Side-chain replacements in an antibody Fv against a Clostridium HEPN domain protein

The surface covered by this antibody was a mostly helical face of a HEPN domain-containing protein from Clostridium. It ran from a patch of leucines and a histidine, through a mixed polar and nonpolar middle, to an acidic end, with a proline-containing loop alongside. The heavy chain lay over the leucine end, and the light chain covered the loop and the acidic end.

Target sequence: MIKIKINGADPDTFNKNYKDAKAYHNRAEQFLSEGQYPSVVFNVASIALERYLIALGNLYGIDAENHNYGSLMDSVEIVIDFPEDLNKEIRFLDVVYDICSVDNSYSKNPDLLDLHQILVICSKVKNIIDEINDYPQNF

Starting Fv: VH: QVQLVQSGAEVKKPGASVKVSCKAFGYTFTDLLIHWVRQAPGQGLEWVGWILPQDGVTRYAQKFQGRVTMTRDTSISTAYMELSRLRSDDTAVYYCARSLSIVEYATDSWGQGTMVTVSS VL: DIQMTQSPSSVSASVGDRVTIACQASQYIFNLLNWYQQRPGKAPQLLIYAARRLYSGVPSRFSGSGSGTDFTLTINSLQPEDFATYYCQQESPYPLTFGGGTKLEIK

Predicted structure:
Amino acid sequence: MIKIKINGADPDTFNKNYKDAKAYHNRAEQFLSEGQYPSVVFNVASIALERYLIALGNLYGIDAENHNYGSLMDSVEIVIDFPEDLNKEIRFLDVVYDICSVDNSYSKNPDLLDLHQILVICSKVKNIIDEINDYPQNF
Amino acid sequence: QVQLVQSGAEVKKPGASVKVSCKAFGYTFTDLLIHWVRQAPGQGLEWVGWILPQDGVTRYAQKFQGRVTMTRDTSISTAYMELSRLRSDDTAVYYCARSLSIVEYATDSWGQGTMVTVSS
Amino acid sequence: DIQMTQSPSSVSASVGDRVTIACQASQYIFNLLNWYQQRPGKAPQLLIYAARRLYSGVPSRFSGSGSGTDFTLTINSLQPEDFATYYCQQESPYPLTFGGGTKLEIK
Repeated sequence: MIKIKINGADPDTFNKNYKDAKAYHNRAEQFLSEGQYPSVVFNVASIALERYLIALGNLYGIDAENHNYGSLMDSVEIVIDFPEDLNKEIRFLDVVYDICSVDNSYSKNPDLLDLHQILVICSKVKNIIDEINDYPQNF
Repeated sequence: QVQLVQSGAEVKKPGASVKVSCKAFGYTFTDLLIHWVRQAPGQGLEWVGWILPQDGVTRYAQKFQGRVTMTRDTSISTAYMELSRLRSDDTAVYYCARSLSIVEYATDSWGQGTMVTVSS
Repeated sequence: DIQMTQSPSSVSASVGDRVTIACQASQYIFNLLNWYQQRPGKAPQLLIYAARRLYSGVPSRFSGSGSGTDFTLTINSLQPEDFATYYCQQESPYPLTFGGGTKLEIK
């Protein structure tokens, strides 16, 4: 739940997307611990990351038209300077994996390194959202 | 309860290699990252890299790339760090430490450290 | 590589004092910062993660604050066992880097 109103924020939309992001993120970690195929875990984590980025935009009243990571990052970077490595890593996922492809084909089949990296990215983005949401006066 | 136990001190000559072990107790070894961190005598802490024991995936600090290899043996819950082409400035205590969670890099349990001395 | 600058490099204080230790990142890192305590001859121990989250079992006299580039560790009512060196550590970007440390001496 949004604790301090940020200009233009829609708390209901943020809360829905953030809750969904955490659910997909937790499911991806559960699937990893169960030994599911890397592609299965990666796909679930990719949905989690998408929802996290959408929720981050909702904190600032941004409703992204396209849900690919490049477009989502362009939207949130209007108001937030991401750590440089994290920004590049997120955009790289979009370029290499074509995650939002309508035919669901991937340019590269995700391996165990890719799976771990996207889960770490999810955790870092979640931490950024938590800081903004918990301490909006710092932003 | 959670414990990481490292192999004993090593004295090496320049150009040699060293392999330090880190045996985990009290948790599921495959679930959490193992980081390696070193500390030169009287100096601060320096991150070397991490390994995820489940799949053996690694990440190394760029300065060690090409000289460090991190491995594990899940059957005995043991992680390893091997550093090759040793130099005198590799003299340090080498720690293993496990992550707080699979995706958090904060480390909540540390081994006792292994002194590696490189001298001619 | 991101530089983590700690100040002061050392401090002397009495039991019962409030001590603050500063850590500054060379880049904006939000709350992606951890604090460790290292007693002489011992391995480091986690105190605080995500800038402000107190690790389980750490006494409540320890607290963390800050976001972005400027972070503070505060020890309220200093105890004899708090004699140690304290390190901040950032976790984005790679490589993970530590501050130079702050040595706390108790008189």

Every structure and binding outcome here came from computation, with no experimental measurement behind it. Residues were numbered sequentially along each chain, not by an antibody scheme. Each variant was built on the best design up to that point, called the working design, and compared with it.

The first variant carried heavy-chain Val103Thr, and its predicted binding was stronger than that of the starting design. In CDR-H3, the valine had rested against target Leu119, Val120 and Ser123. Threonine has nearly the same shape, with a hydroxyl in place of one methyl group. It kept the contacts with Leu119 and Val120 and formed a hydrogen bond to Ser123, which probably made it a better match for this partly polar spot. Elsewhere, light-chain Tyr28 gained contacts with target Asp81, Phe82 and Pro83, while heavy-chain Leu52, heavy-chain Tyr105 and light-chain Phe30 lost touch with target His116, Val120 and Ile80, respectively. The replacement was carried forward.

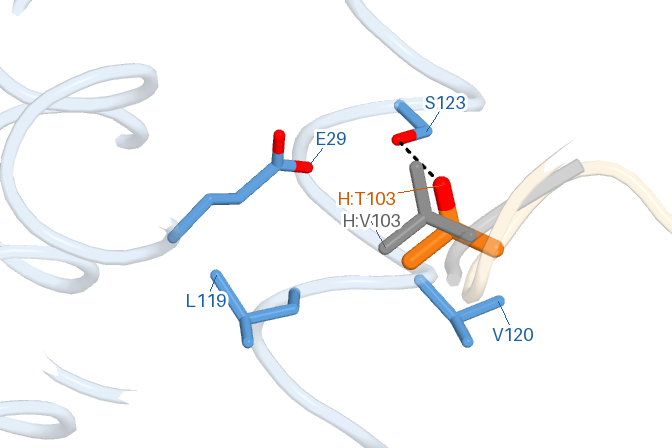
Heavy-chain Val103Thr beside target Glu29, Leu119, Val120 and Ser123, with the old side chain in gray, the new one in orange and target residues in blue. Dashes in these pictures mark polar contacts in a single prediction; some don't hold up in repeat predictions, and the text doesn't count them.

Light-chain Arg52Lys was predicted to lower affinity sharply. The CDR-L2 arginine had formed a salt bridge with target Glu131 and lain against target Tyr135. With lysine, the antibody could not be placed reliably on the target, so there were no new contacts to read. Because the positive charge was conserved, the result suggested a need for arginine's longer reach or its flat guanidinium group, which can pair with a carboxylate while resting on an aromatic ring. Arginine was kept.

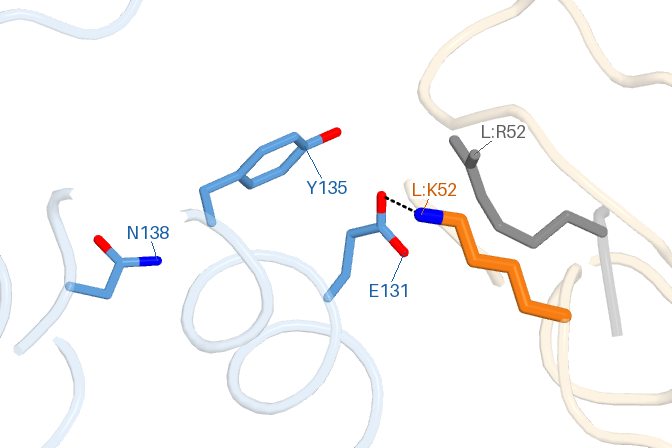
Light-chain Arg52Lys with target Glu131, Tyr135 and Asn138.

The modelled interface for light-chain Arg53Lys was worse than that of the working design. This neighbouring CDR-L2 arginine had made salt bridges with target Glu131 and Asp134, whereas lysine found no lasting partner. The hydrogen bond from the heavy-chain Ile102 backbone to target His116 also disappeared, as did the contact between light-chain Tyr28 and target Phe82. Lysine's single amino group was presumably less able to span acidic residues a helical turn apart. The replacement was dropped.

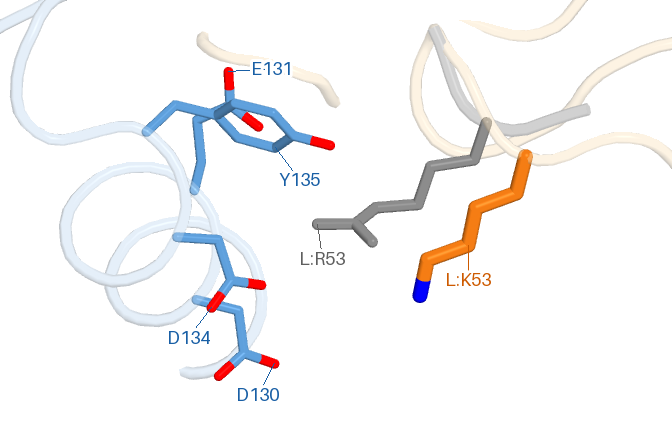
Light-chain Arg53Lys with target Asp130, Glu131, Asp134 and Tyr135.

For heavy-chain Val57Tyr, predicted binding was far weaker than that of the working design. The CDR-H2 valine had sat against target Leu112 and Leu113, and the tyrosine variant gave no dependable bound arrangement. A long, rigid ring with a polar tip may have been hard to accommodate on this aliphatic patch. The working design was unchanged.

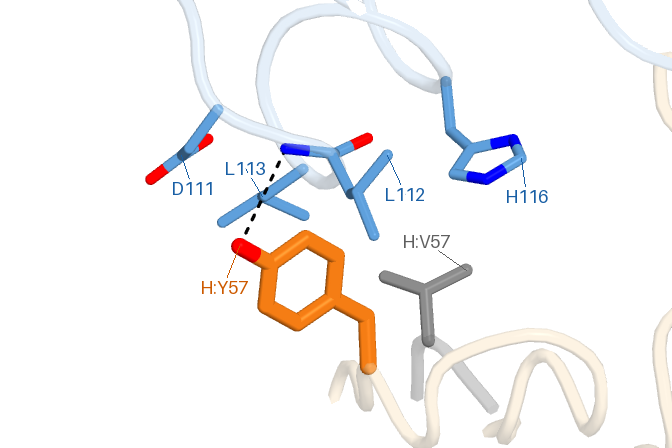
Heavy-chain Val57Tyr with target Asp111, Leu112, Leu113 and His116.

Heavy-chain Val57Leu was predicted to enhance affinity. Where valine had touched target Leu112 and Leu113, leucine touched Leu113 and His116. Leucine is one carbon larger and remains aliphatic and flexible, so it may have reached the histidine in this setting without the bulk of a tyrosine ring. The contacts had shifted along the helix more than they had grown, however, and explained the gain only in part. Leucine joined heavy-chain Thr103 in the working design.

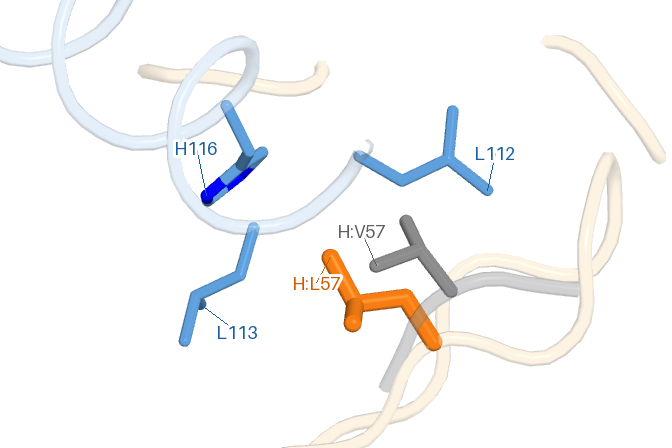
Heavy-chain Val57Leu with target Leu112, Leu113 and His116.

The computed interface for light-chain Pro93Leu was far worse than that of the working design. The CDR-L3 proline had lain against target Asp85, and no trustworthy model of the complex emerged with leucine. Proline restricts the backbone, so its removal may have loosened the loop, besides putting a larger nonpolar group next to a charged one. Proline stayed.

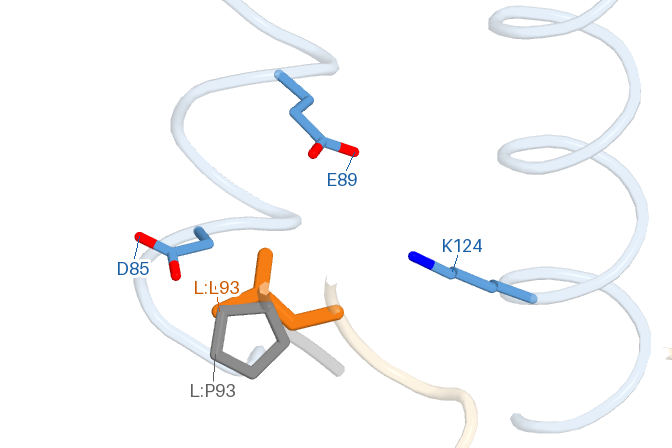
Light-chain Pro93Leu with target Asp85, Glu89 and Lys124.

Next came heavy-chain Trp50Leu, whose predicted binding was much weaker than that of the working design. The CDR-H2 tryptophan had been in contact with target His116, while the leucine variant's position on the target was left uncertain. Leucine offers neither the reach nor the broad face of an indole ring. The tryptophan may also have supported the surrounding antibody loops, since its limited target contact hardly explained so large a loss. It was retained.

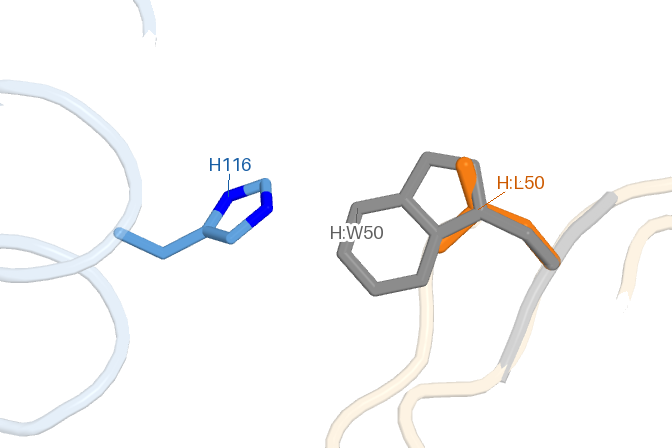
Heavy-chain Trp50Leu with target His116, the variant laid onto the earlier design's pose.

Light-chain Asn31Leu was classed by the prediction as strongly affinity-lowering. In CDR-L1, the asparagine had made hydrogen bonds to target Asn127 and Glu131. Leucine is similar in size, but its side chain cannot form such bonds, and the variant yielded no convincing complex. This polar stretch of helix apparently needed a polar partner, and the replacement was set aside.

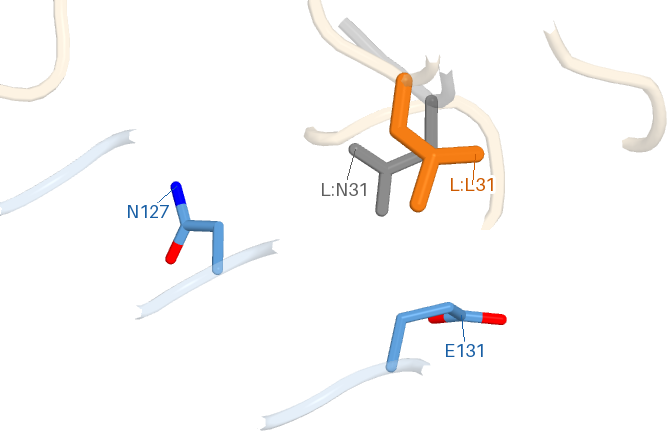
Light-chain Asn31Leu with target Asn127 and Glu131.

For light-chain Leu32Asp, the modelled interface ranked below that of the working design. The CDR-L1 leucine had leaned on target Lys124, and aspartate turned that contact into a salt bridge. Contacts also rearranged around target His116, which lost heavy-chain Trp50 and the backbone hydrogen bond from heavy-chain Ile102, but gained heavy-chain Leu52 and a hydrogen bond from heavy-chain Asp55. The new ion pair plausibly failed to repay the loss of nonpolar contact and the cost of stripping water from a carboxylate. The variant was not carried forward.

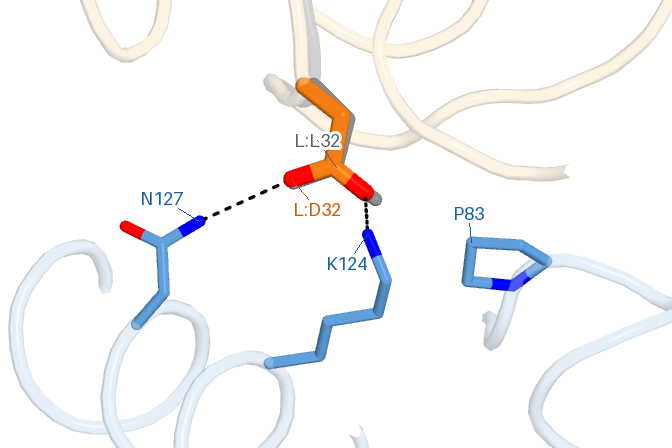
Light-chain Leu32Asp with target Pro83, Lys124 and Asn127.

With light-chain Arg52Asn, binding was expected to be far weaker than that of the working design. Arginine had provided a salt bridge to target Glu131 and close contact with both Glu131 and Tyr135. The short, neutral asparagine could not supply that ion pair, and no reliable binding geometry was found. Taken with the lysine result, this pointed to a position that depended on arginine's length and shape, probably along with its charge. Arginine again stayed.

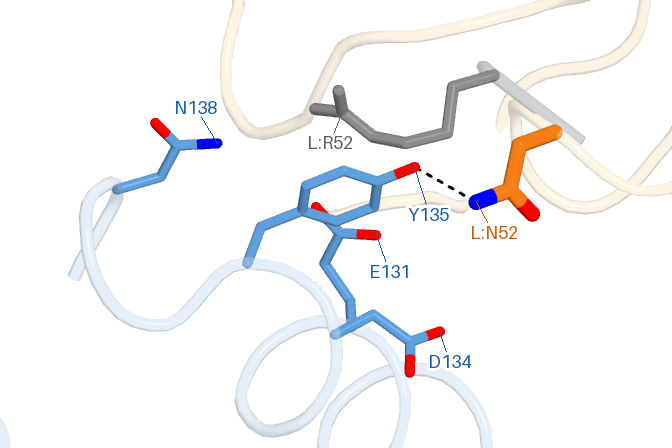
Light-chain Arg52Asn with target Glu131, Asp134, Tyr135 and Asn138.

Light-chain Tyr28Phe was predicted to lower affinity by a wide margin. The CDR-L1 tyrosine had lain along target Asp81, Phe82 and Pro83, whereas phenylalanine only grazed Asp81, Pro83 and Phe139. Target Glu131 lost its contact with light-chain Phe30 and its salt bridge with light-chain Arg53, and target Asn127 lost its hydrogen bond with light-chain Asn31. New contacts did not compensate: heavy-chain Tyr105 met target Val120, light-chain Phe30 met target Ile80, and light-chain Gln27 hydrogen-bonded to the backbone of target Glu84. The hydroxyl may have helped seat the ring and its loop, although no hydrogen bond from it to the target had been seen. Tyrosine was kept.

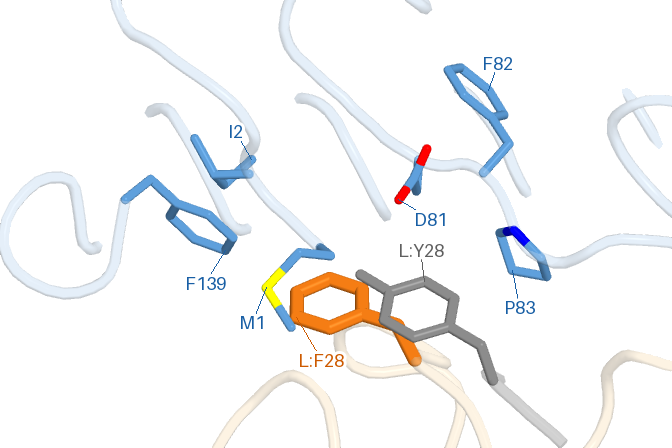
Light-chain Tyr28Phe with target Asp81, Phe82, Pro83 and Phe139 among the surrounding residues.

The computed interface for light-chain Pro93Arg fell far below that of the working design. Proline had touched target Asp85, in principle a salt-bridge partner for arginine, but the variant could not be positioned with any certainty. A nonpolar and a positively charged replacement had now both fared badly, which suggested that proline's compactness or backbone constraint was what counted. The working design was unchanged.

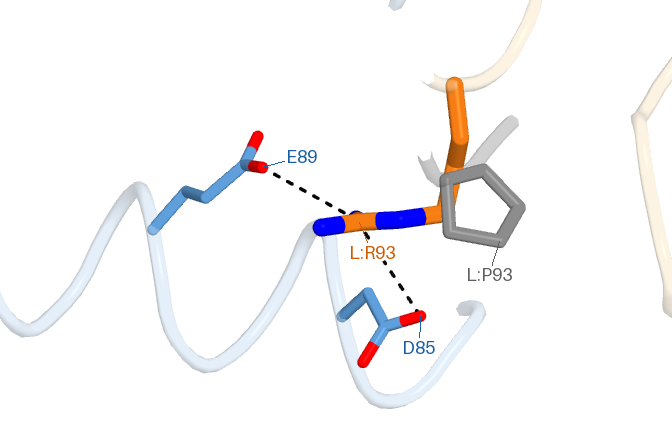
Light-chain Pro93Arg with target Asp85 and Glu89.

The light-chain Phe30Tyr variant had much weaker predicted binding than the working design. The CDR-L1 phenylalanine had nestled among target Pro83, Ile128, Glu131 and Phe139, and with tyrosine there was no credible bound structure to inspect. The added hydroxyl may have lacked room or a hydrogen-bond partner in this largely nonpolar pocket. Phenylalanine was retained, so light-chain positions 28 and 30 had shown opposite preferences between the same two rings.

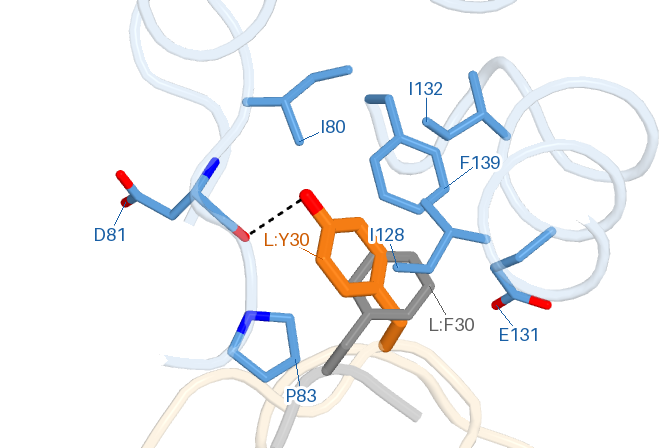
Light-chain Phe30Tyr with target Ile80, Asp81, Pro83, Ile128, Glu131, Ile132 and Phe139.

Light-chain Leu32Phe came out of the prediction as affinity-enhancing. Leucine had reached only target Lys124 in the working design. Phenylalanine kept that contact and added target Pro83, Asn127 and Ile128, with no contacts changing elsewhere. The larger ring appeared to fill space between the target's loop and helix. This agreed with the aspartate result, as the position seemed to reward nonpolar coverage more than charge pairing. The replacement was carried forward.

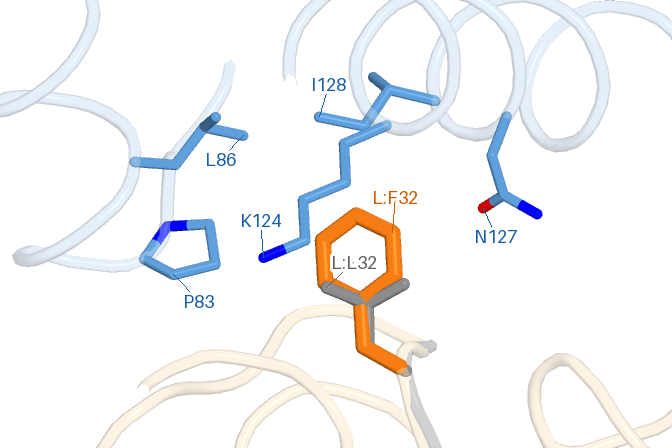
Light-chain Leu32Phe with target Pro83, Leu86, Lys124, Asn127 and Ile128.

The modelled interface for heavy-chain Leu57Val, a return to the starting residue, was about equal to that of the working design. Leucine by now touched target Leu112, Leu113 and His116, and valine touched the same residues, while heavy-chain Gln54 gained a hydrogen bond to the backbone of target Leu32. Leucine's earlier advantage therefore seemed to depend on context: in the design carrying light-chain Phe32, valine also reached the histidine. With no clear gain, leucine stayed.

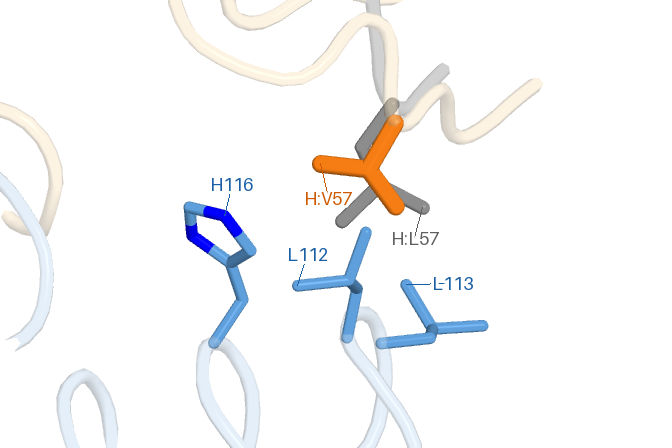
Heavy-chain Leu57Val with target Leu112, Leu113 and His116.

The best design overall combined heavy-chain Val103Thr, heavy-chain Val57Leu and light-chain Leu32Phe. Its predicted binding was far better than that of the starting Fv, and its interface was modelled with confidence.

Final Fv: VH: QVQLVQSGAEVKKPGASVKVSCKAFGYTFTDLLIHWVRQAPGQGLEWVGWILPQDGLTRYAQKFQGRVTMTRDTSISTAYMELSRLRSDDTAVYYCARSLSITEYATDSWGQGTMVTVSS VL: DIQMTQSPSSVSASVGDRVTIACQASQYIFNFLNWYQQRPGKAPQLLIYAARRLYSGVPSRFSGSGSGTDFTLTINSLQPEDFATYYCQQESPYPLTFGGGTKLEIK

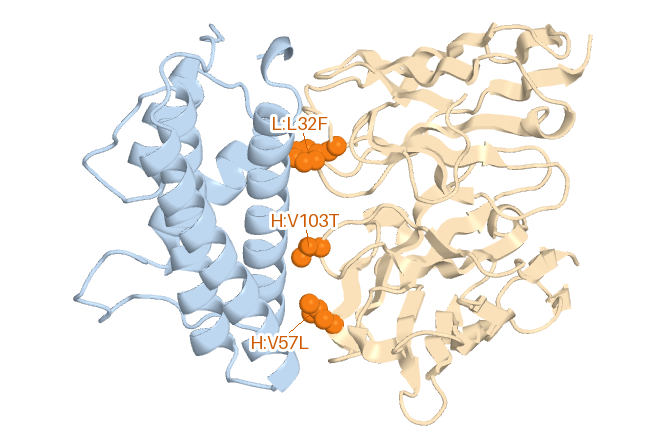
The whole final complex, with the target in pale blue, the antibody in pale orange and the side chains that differ from the start as orange spheres.

Against this target, the predictions favored an interface carried largely by the light chain. In CDR-L1 they favored tyrosine at 28 along target Asp81 to Pro83, phenylalanines at 30 and 32 against target Pro83 and Ile128, and a hydrogen-bonding asparagine at 31 facing target Asn127 and Glu131. The target's acidic Glu131 and Asp134 were best met by arginines at light-chain 52 and 53. Proline was preferred at light-chain 93, beside the hydrogen bonds from light-chain Glu91 and Ser92 to target Lys124 and from Ser92 to target Asp85. On the heavy chain, the predictions favored a small hydroxyl-bearing threonine at 103 for target Ser123, a modest aliphatic side chain at 57 for the leucine patch, and tryptophan over leucine at 50, although that tryptophan was not among the final target contacts.

They disfavored trading either light-chain arginine for lysine, shortening light-chain 52 to asparagine, exchanging tyrosine and phenylalanine at light-chain 28 or 30, and replacing light-chain Pro93. They also went against a nonpolar residue at light-chain 31, a bulky ring at heavy-chain 57, and an aspartate at light-chain 32, even though it formed a salt bridge.